The target was phage tail assembly chaperone G from Bacillales, possibly a single domain of it: MANLKRNMIELVKDVKEGEIVTEKYLTPVFVPLKVVYEAVDLMGELNQLGKATEEGQEIDEKEIIYKMLEFTVKLYKGAFTKEQLEDGLHGPDAITTLQDQIIFIAQGKQTNATKEYLAKKN

The starting nanobody, numbered sequentially along its chain, was: QVQLQESGGGLVQAGGSLRLSCAASGHADSIYITGWFRQAPGKEREFVGAIDLRLDGTSYADSVKDRFTISRDNAKNTVYLEMNNLKPEDTAVYYCAAPVQAVLRLNREENYDYWGQGTQVTVSS

The predicted pose of the binder on its target:
Amino acid sequence: MANLKRNMIELVKDVKEGEIVTEKYLTPVFVPLKVVYEAVDLMGELNQLGKATEEGQEIDEKEIIYKMLEFTVKLYKGAFTKEQLEDGLHGPDAITTLQDQIIFIAQGKQTNATKEYLAKKN
Amino acid sequence: QVQLQESGGGLVQAGGSLRLSCAASGHADSIYITGWFRQAPGKEREFVGAIDLRLDGTSYADSVKDRFTISRDNAKNTVYLEMNNLKPEDTAVYYCAAPVQAVLRLNREENYDYWGQGTQVTVSS
Repeated sequence: MANLKRNMIELVKDVKEGEIVTEKYLTPVFVPLKVVYEAVDLMGELNQLGKATEEGQEIDEKEIIYKMLEFTVKLYKGAFTKEQLEDGLHGPDAITTLQDQIIFIAQGKQTNATKEYLAKKN
Repeated sequence: QVQLQESGGGLVQAGGSLRLSCAASGHADSIYITGWFRQAPGKEREFVGAIDLRLDGTSYADSVKDRFTISRDNAKNTVYLEMNNLKPEDTAVYYCAAPVQAVLRLNREENYDYWGQGTQVTVSS
């Protein structure tokens, strides 16, 4: 079996008695080029939002977060719903985690957590 | 724990150039966003510009756009602010800063957690 690049996302499922229950998901073995186009478009929007004081406040922050969520659900082929993704992301880390997925697709950069997970899985 | 240290400030004539450095140490491997802010005497601290190394993006305040450039030396965990065509109104203490997590808006100082001590830039007429 060919070793195609994959990325991982870890979602919180429950918090009980000092334990955090999570589930780890991998991107599909194959991700078509059209998903790359979407990631590149999102990176452009994120960079434009960073410049908002120069160009005005045309893009709502919540709107771009929703686009990142939708992209991520599509990337993982609906292994989780948008609501499950929203509920499973730790808020202070959420922007970083969502950006990791976009960067992986647009630039091929795996997270260190993905590399460690894949090394242990095999 | 991350420490940021600015350097390269000084006295320069109007029209001149100066390059500031922001060196990160400690657990600096997690620093992907560096912002530059400045504060003139009697004024509020204001955004100058920022770089996001993960998204490969830069942002600049309108007042410094086309005169200032932000870049990085990845080998040294150092970010630079290159200031050209300096004007007396650029006189200020310059600070570099970094957030603990990714942020959507780079120009909001409340998004930055780590701050340097500042370096004085004085532009004479």

All structures and binding effects here were predicted by a model, and experiments might show something different.

The first design put tyrosine in place of the nanobody's Leu106, a CDR3 residue that rested against target Gly50. The predicted effect was neutral, and the swap was not kept. Tyrosine lay against the same glycine, its larger ring finding no new partner.

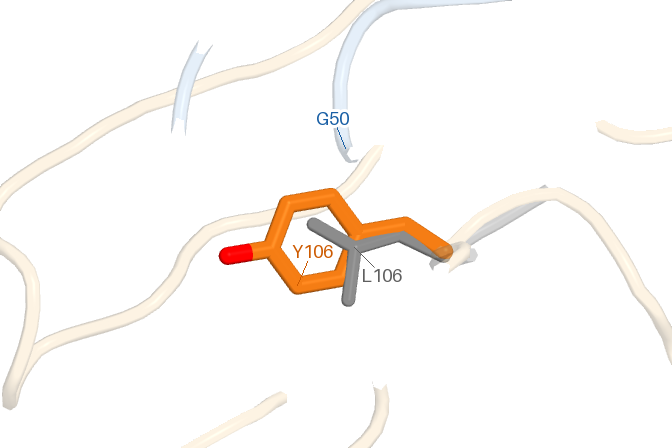
Tyrosine in place of Leu106 beside Gly50, with the old side chain gray, the new one orange and target residues blue. In every panel, a dashed line is a polar contact in that particular model; the text goes by what most predictions agree on, which may be fewer bonds.

The second design had two CDR2 swaps, threonine in place of Arg54 and glutamate in place of Gly57. The arginine had formed a salt bridge with target Asp100 and leaned on Ile103, while the glycine only grazed target Asn47. The pair was far less likely to bind, by the model, which could not place it reliably. Losing the salt bridge or adding a charged side chain could each have contributed.

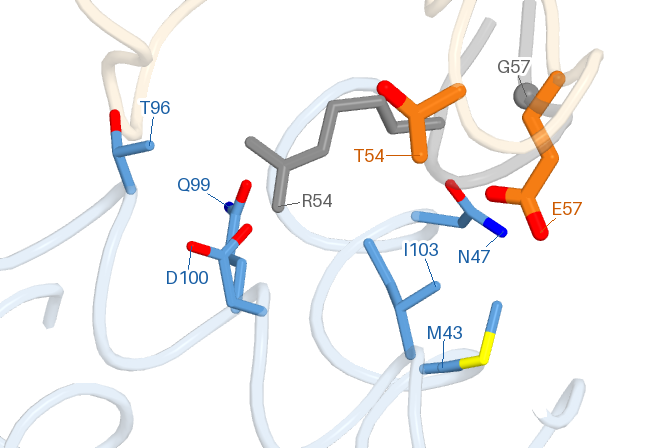
Threonine in place of Arg54 and glutamate in place of Gly57, laid onto the earlier pose near target Asn47, Asp100 and Ile103.

Next came glutamine in place of Leu55 in CDR2, with valine in place of Leu104 in CDR3. Leu55 had packed against target Leu46 and Ile103, its backbone hydrogen-bonded to Asn47. Leu104 had nestled among target Leu49, Glu61, Ile64, Ile65 and Ile95. The predicted effect was strongly negative, and the binding position became uncertain. Two largely hydrophobic contacts were probably weakened at once, one by polarity and one by shortening.

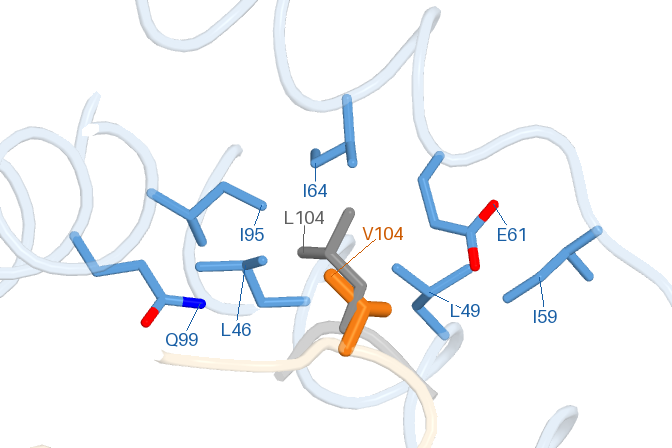
Valine in place of Leu104, among target Leu49, Ile64 and Ile95.

Alanine in place of Leu104 changed only the residue in that mostly nonpolar pocket. By the model, binding became much less likely, and no dependable arrangement emerged. A methyl group presumably left most of the pocket empty.

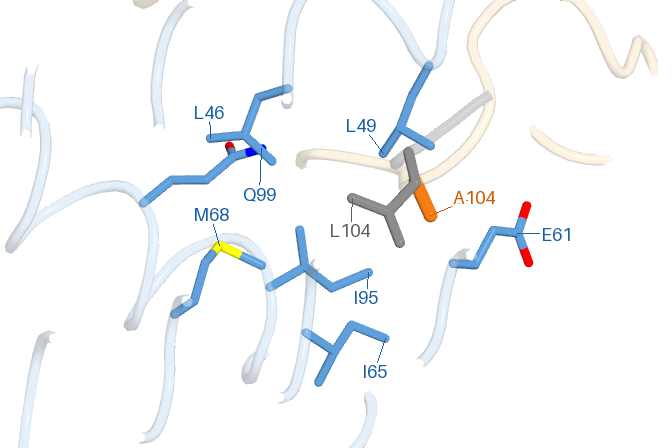
Alanine in place of Leu104, near target Leu49, Ile65 and Ile95.

The fifth design carried glutamate in place of Leu55, the neighbor of target Leu46 and Ile103. Its predicted effect was sharply negative, with the docking left unresolved. A carboxylate is costly to strip of water, and these hydrophobic partners probably offered nothing in return.

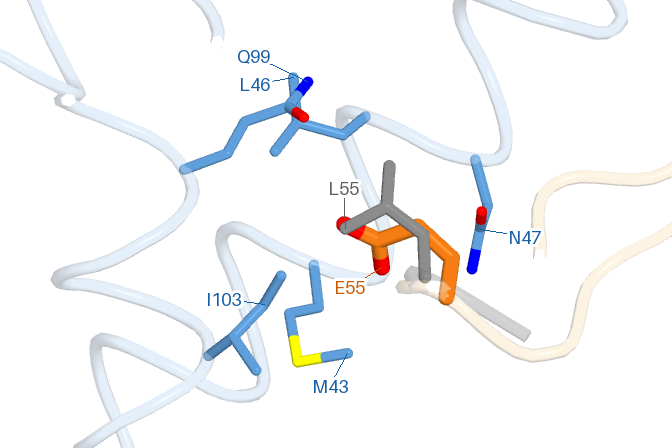
Glutamate in place of Leu55, laid onto the earlier pose near target Leu46, Asn47 and Ile103.

Glycine in place of Leu104 removed the side chain that had touched target Leu49 and the three isoleucines. The model rated this design far less likely to bind and settled on no trustworthy complex. As with alanine, lost packing was the likely cause, perhaps compounded by a more flexible loop.

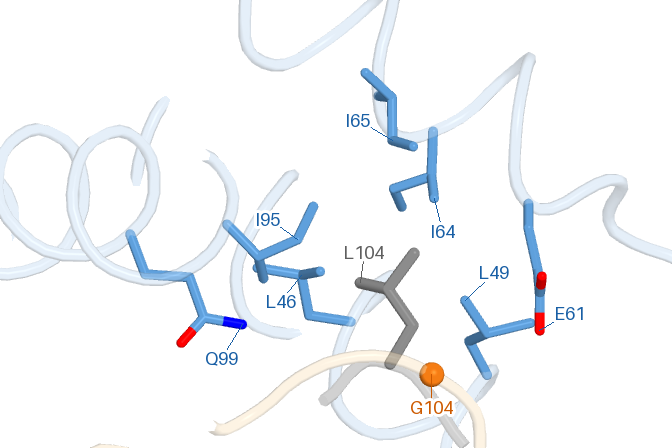
Glycine in place of Leu104, laid onto the earlier pose near target Leu49, Ile64, Ile65 and Ile95.

The seventh design put tyrosine in place of Arg105 in CDR3. The arginine had lain against target Leu49 and Glu61, forming a salt bridge with the latter and a hydrogen bond to the Ile59 backbone. The predicted effect was negative. Tyrosine kept the packing and the hydrogen bond but not the salt bridge, suggesting that the charge mattered. The nanobody's Ser59 also lost its hydrogen bond to the backbone of target Gly50.

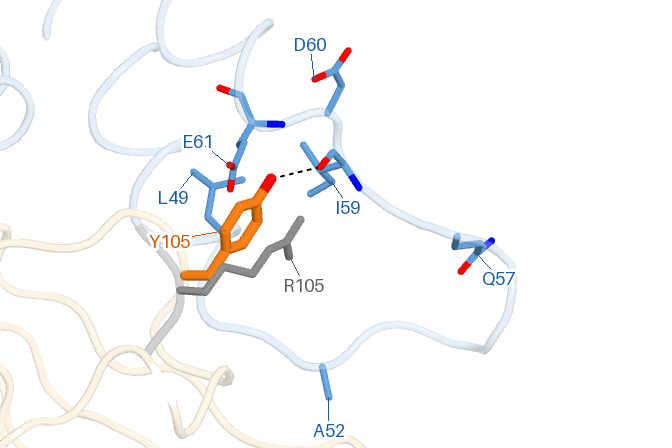
Tyrosine in place of Arg105, beside target Leu49, Ile59 and Glu61.

Another design combined asparagine in place of Asp52, a CDR2 residue with no steady target contact, and phenylalanine in place of the pocket-filling Leu104. The modelled likelihood of binding was essentially unchanged, and neither swap was kept. Asn52 made no steady contact either, while Phe104 retained all of leucine's partners and added target Leu46 and Met68. The pocket apparently had room for a larger hydrophobic group, although the extra contacts brought this pair no net gain.

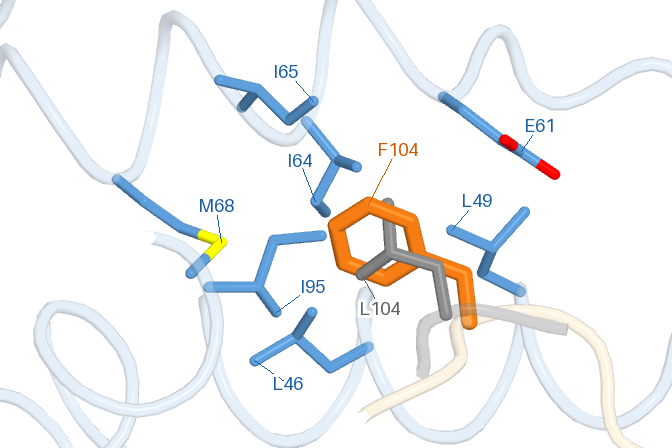
Phenylalanine in place of Leu104, among target Leu46, Leu49, Met68 and Ile95.

Tryptophan in place of Arg54 exchanged the partner of target Asp100 and Ile103 for a bulky aromatic residue. Binding was far less likely, by the model, and the nanobody's placement was doubtful. The rigid ring may have been unable to fit while also satisfying the aspartate.

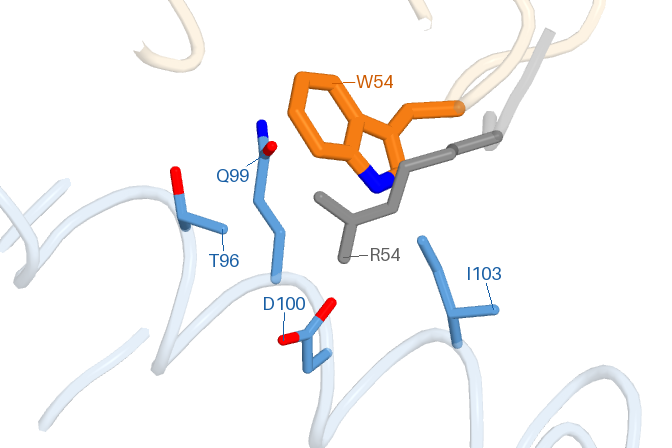
Tryptophan in place of Arg54, near target Gln99, Asp100 and Ile103.

Threonine in place of Arg54, the salt-bridge partner of target Asp100, was then tested alone. The predicted effect was strongly negative, again without a reliable complex. This swap was therefore enough for a large loss without Glu57, perhaps because threonine was too short to reach the aspartate.

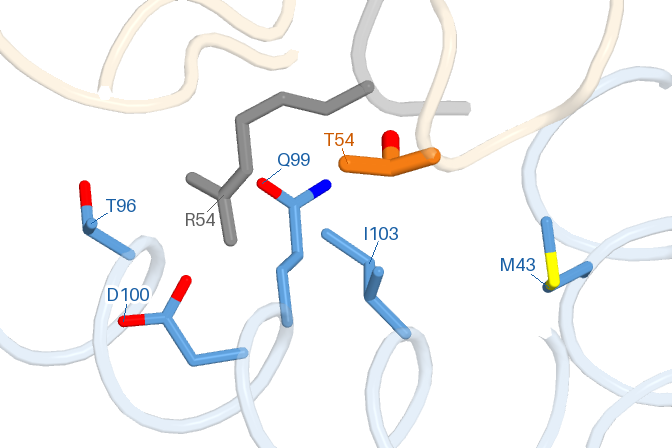
Threonine in place of Arg54, near target Asp100 and Ile103.

The eleventh design had asparagine in place of Leu104, within the cluster around target Leu49 and Ile95. The model judged it much less likely to bind and could not position it with confidence. Asparagine is close to leucine in size, so its polar amide was the probable mismatch.

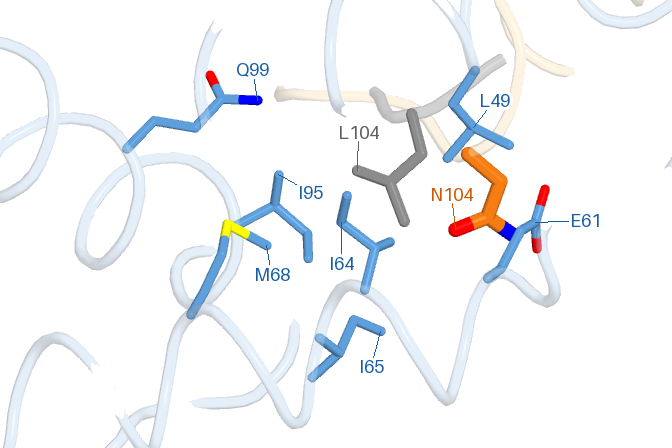
Asparagine in place of Leu104, laid onto the earlier pose near target Leu49, Glu61 and Ile95.

The next design paired glutamate in place of Thr58 in CDR2 with alanine in place of Pro99 in CDR3. The threonine had only brushed target Lys51, and the proline had no lasting contact. The predicted effect was positive, and this became the best design so far. Neither new residue touched the target more than its predecessor, but the nanobody's Tyr32 in CDR1 now packed against target Thr96. Attraction between Glu58 and the lysine, or a freer CDR3 backbone, might have helped, but the two swaps were not tested separately.

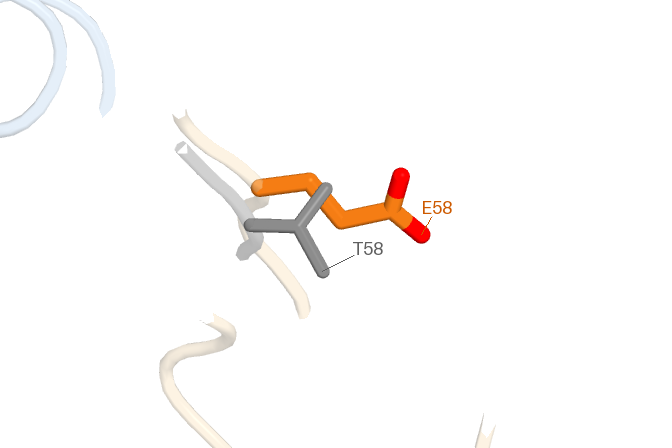
Glutamate in place of Thr58, with no target residue close enough to be drawn.

On that background, alanine was put in place of Val103, a CDR3 residue in marginal contact with target Gln99. The design was more likely to bind, by the model, and the swap was carried forward. Alanine was just as loosely in touch with Gln99, so the contacts did not explain the gain.

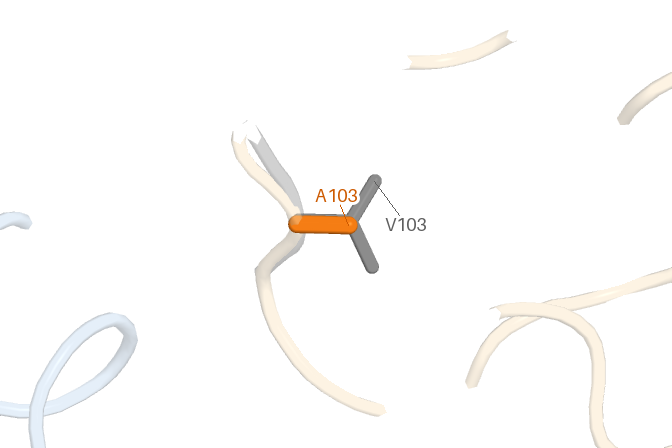
Alanine in place of Val103, with no target residue near enough to be shown.

Glutamine in place of Arg54 followed. In the best design so far, the arginine had its salt bridge to target Asp100, its packing against Ile103 and a backbone hydrogen bond to Gln107. The predicted effect was positive, and the swap was retained. Glutamine kept the latter two contacts and hydrogen-bonded to target Gln99 and Asp100. The nanobody's Tyr32 gained packing and a hydrogen bond with Asp100, while its Leu55 traded packing against target Ile103 for Asn47. A flexible side chain with a polar tip, which threonine and tryptophan lack, thus seemed more important than charge, although those two had been tested on the starting design.

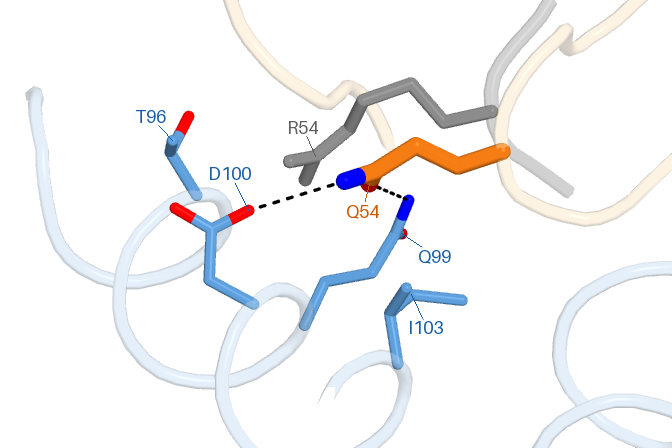
Glutamine in place of Arg54, beside target Gln99, Asp100 and Ile103.

The fifteenth design put tyrosine in place of Gly57, which had scarcely touched target Asn47, and asparagine in place of Leu104, then packed against target Leu49, Glu61, Ile65 and Ile95. By the model, it was less likely to bind than the best design so far. The nanobody shifted, with Tyr57 lying against target Gly50 and Lys51, and Asn104 exchanging its packing for a hydrogen bond to Glu61. Its Ser59 gained contacts with target Glu54, but its Gln54 lost the bond to target Gln107. The new contacts probably failed to offset the lost hydrophobic anchor.

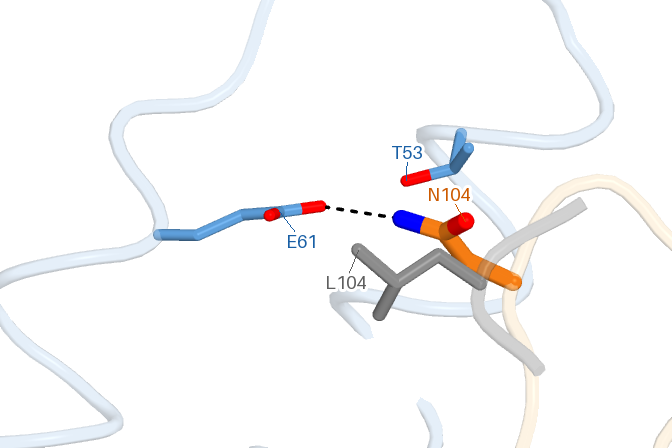
Asparagine in place of Leu104 near target Thr53 and Glu61, with the old binder laid onto the new pose.

Methionine in place of Tyr32 altered the CDR1 residue that had packed against target Thr96 and Asp100 and hydrogen-bonded to the aspartate. The predicted effect was strongly negative. Methionine kept only the Thr96 contact, and the nanobody's Gln54 lost its hydrogen bonds to target Gln99 and Asp100. The tyrosine's ring and hydroxyl appeared to support this whole polar network.

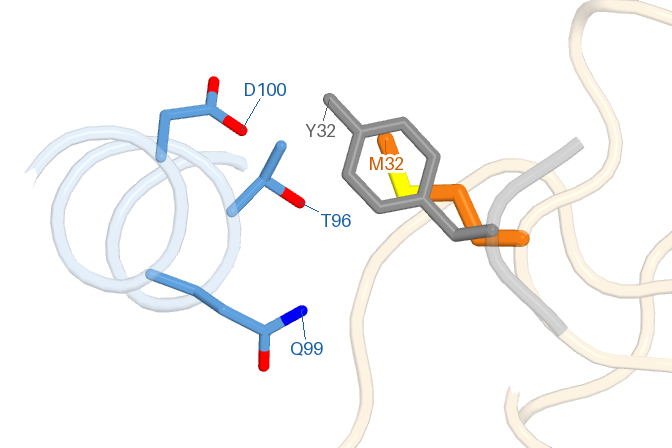
Methionine in place of Tyr32, near target Thr96, Gln99 and Asp100.

The best design overall was the fourteenth, which differed from the start by Gln54, Glu58, Ala99 and Ala103. It was far more likely to bind than the starting nanobody, by the model, and its interface was predicted with confidence.

Its sequence was: QVQLQESGGGLVQAGGSLRLSCAASGHADSIYITGWFRQAPGKEREFVGAIDLQLDGESYADSVKDRFTISRDNAKNTVYLEMNNLKPEDTAVYYCAAAVQAALRLNREENYDYWGQGTQVTVSS

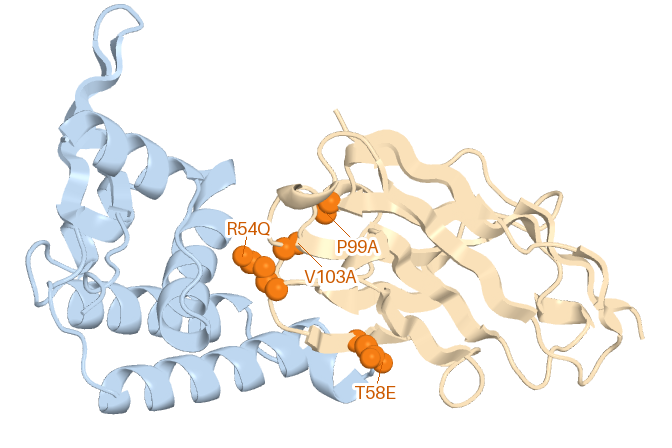
The final complex, with the target pale blue, the nanobody pale orange and the side chains that differ from the start as orange spheres.

Against this target, the predictions favored two hydrophobic anchors flanked by polar contacts. Nanobody position 104 needed a large nonpolar side chain, leucine or possibly phenylalanine, for the pocket at target Leu49, Ile65 and Ile95. Position 55 favored leucine against target Met43 and Leu46. Arginine suited position 105, opposite target Glu61, while Tyr32 and Gln54 together served target Asp100. Glu58 with Ala99, and Ala103, were also favored, for less clear reasons, and position 106 accepted leucine or tyrosine. The changes to avoid were small or polar residues at 104, an acidic residue at 55, loss of the charge at 105, threonine or tryptophan at 54, and loss of the hydrogen-bonding ring at 32.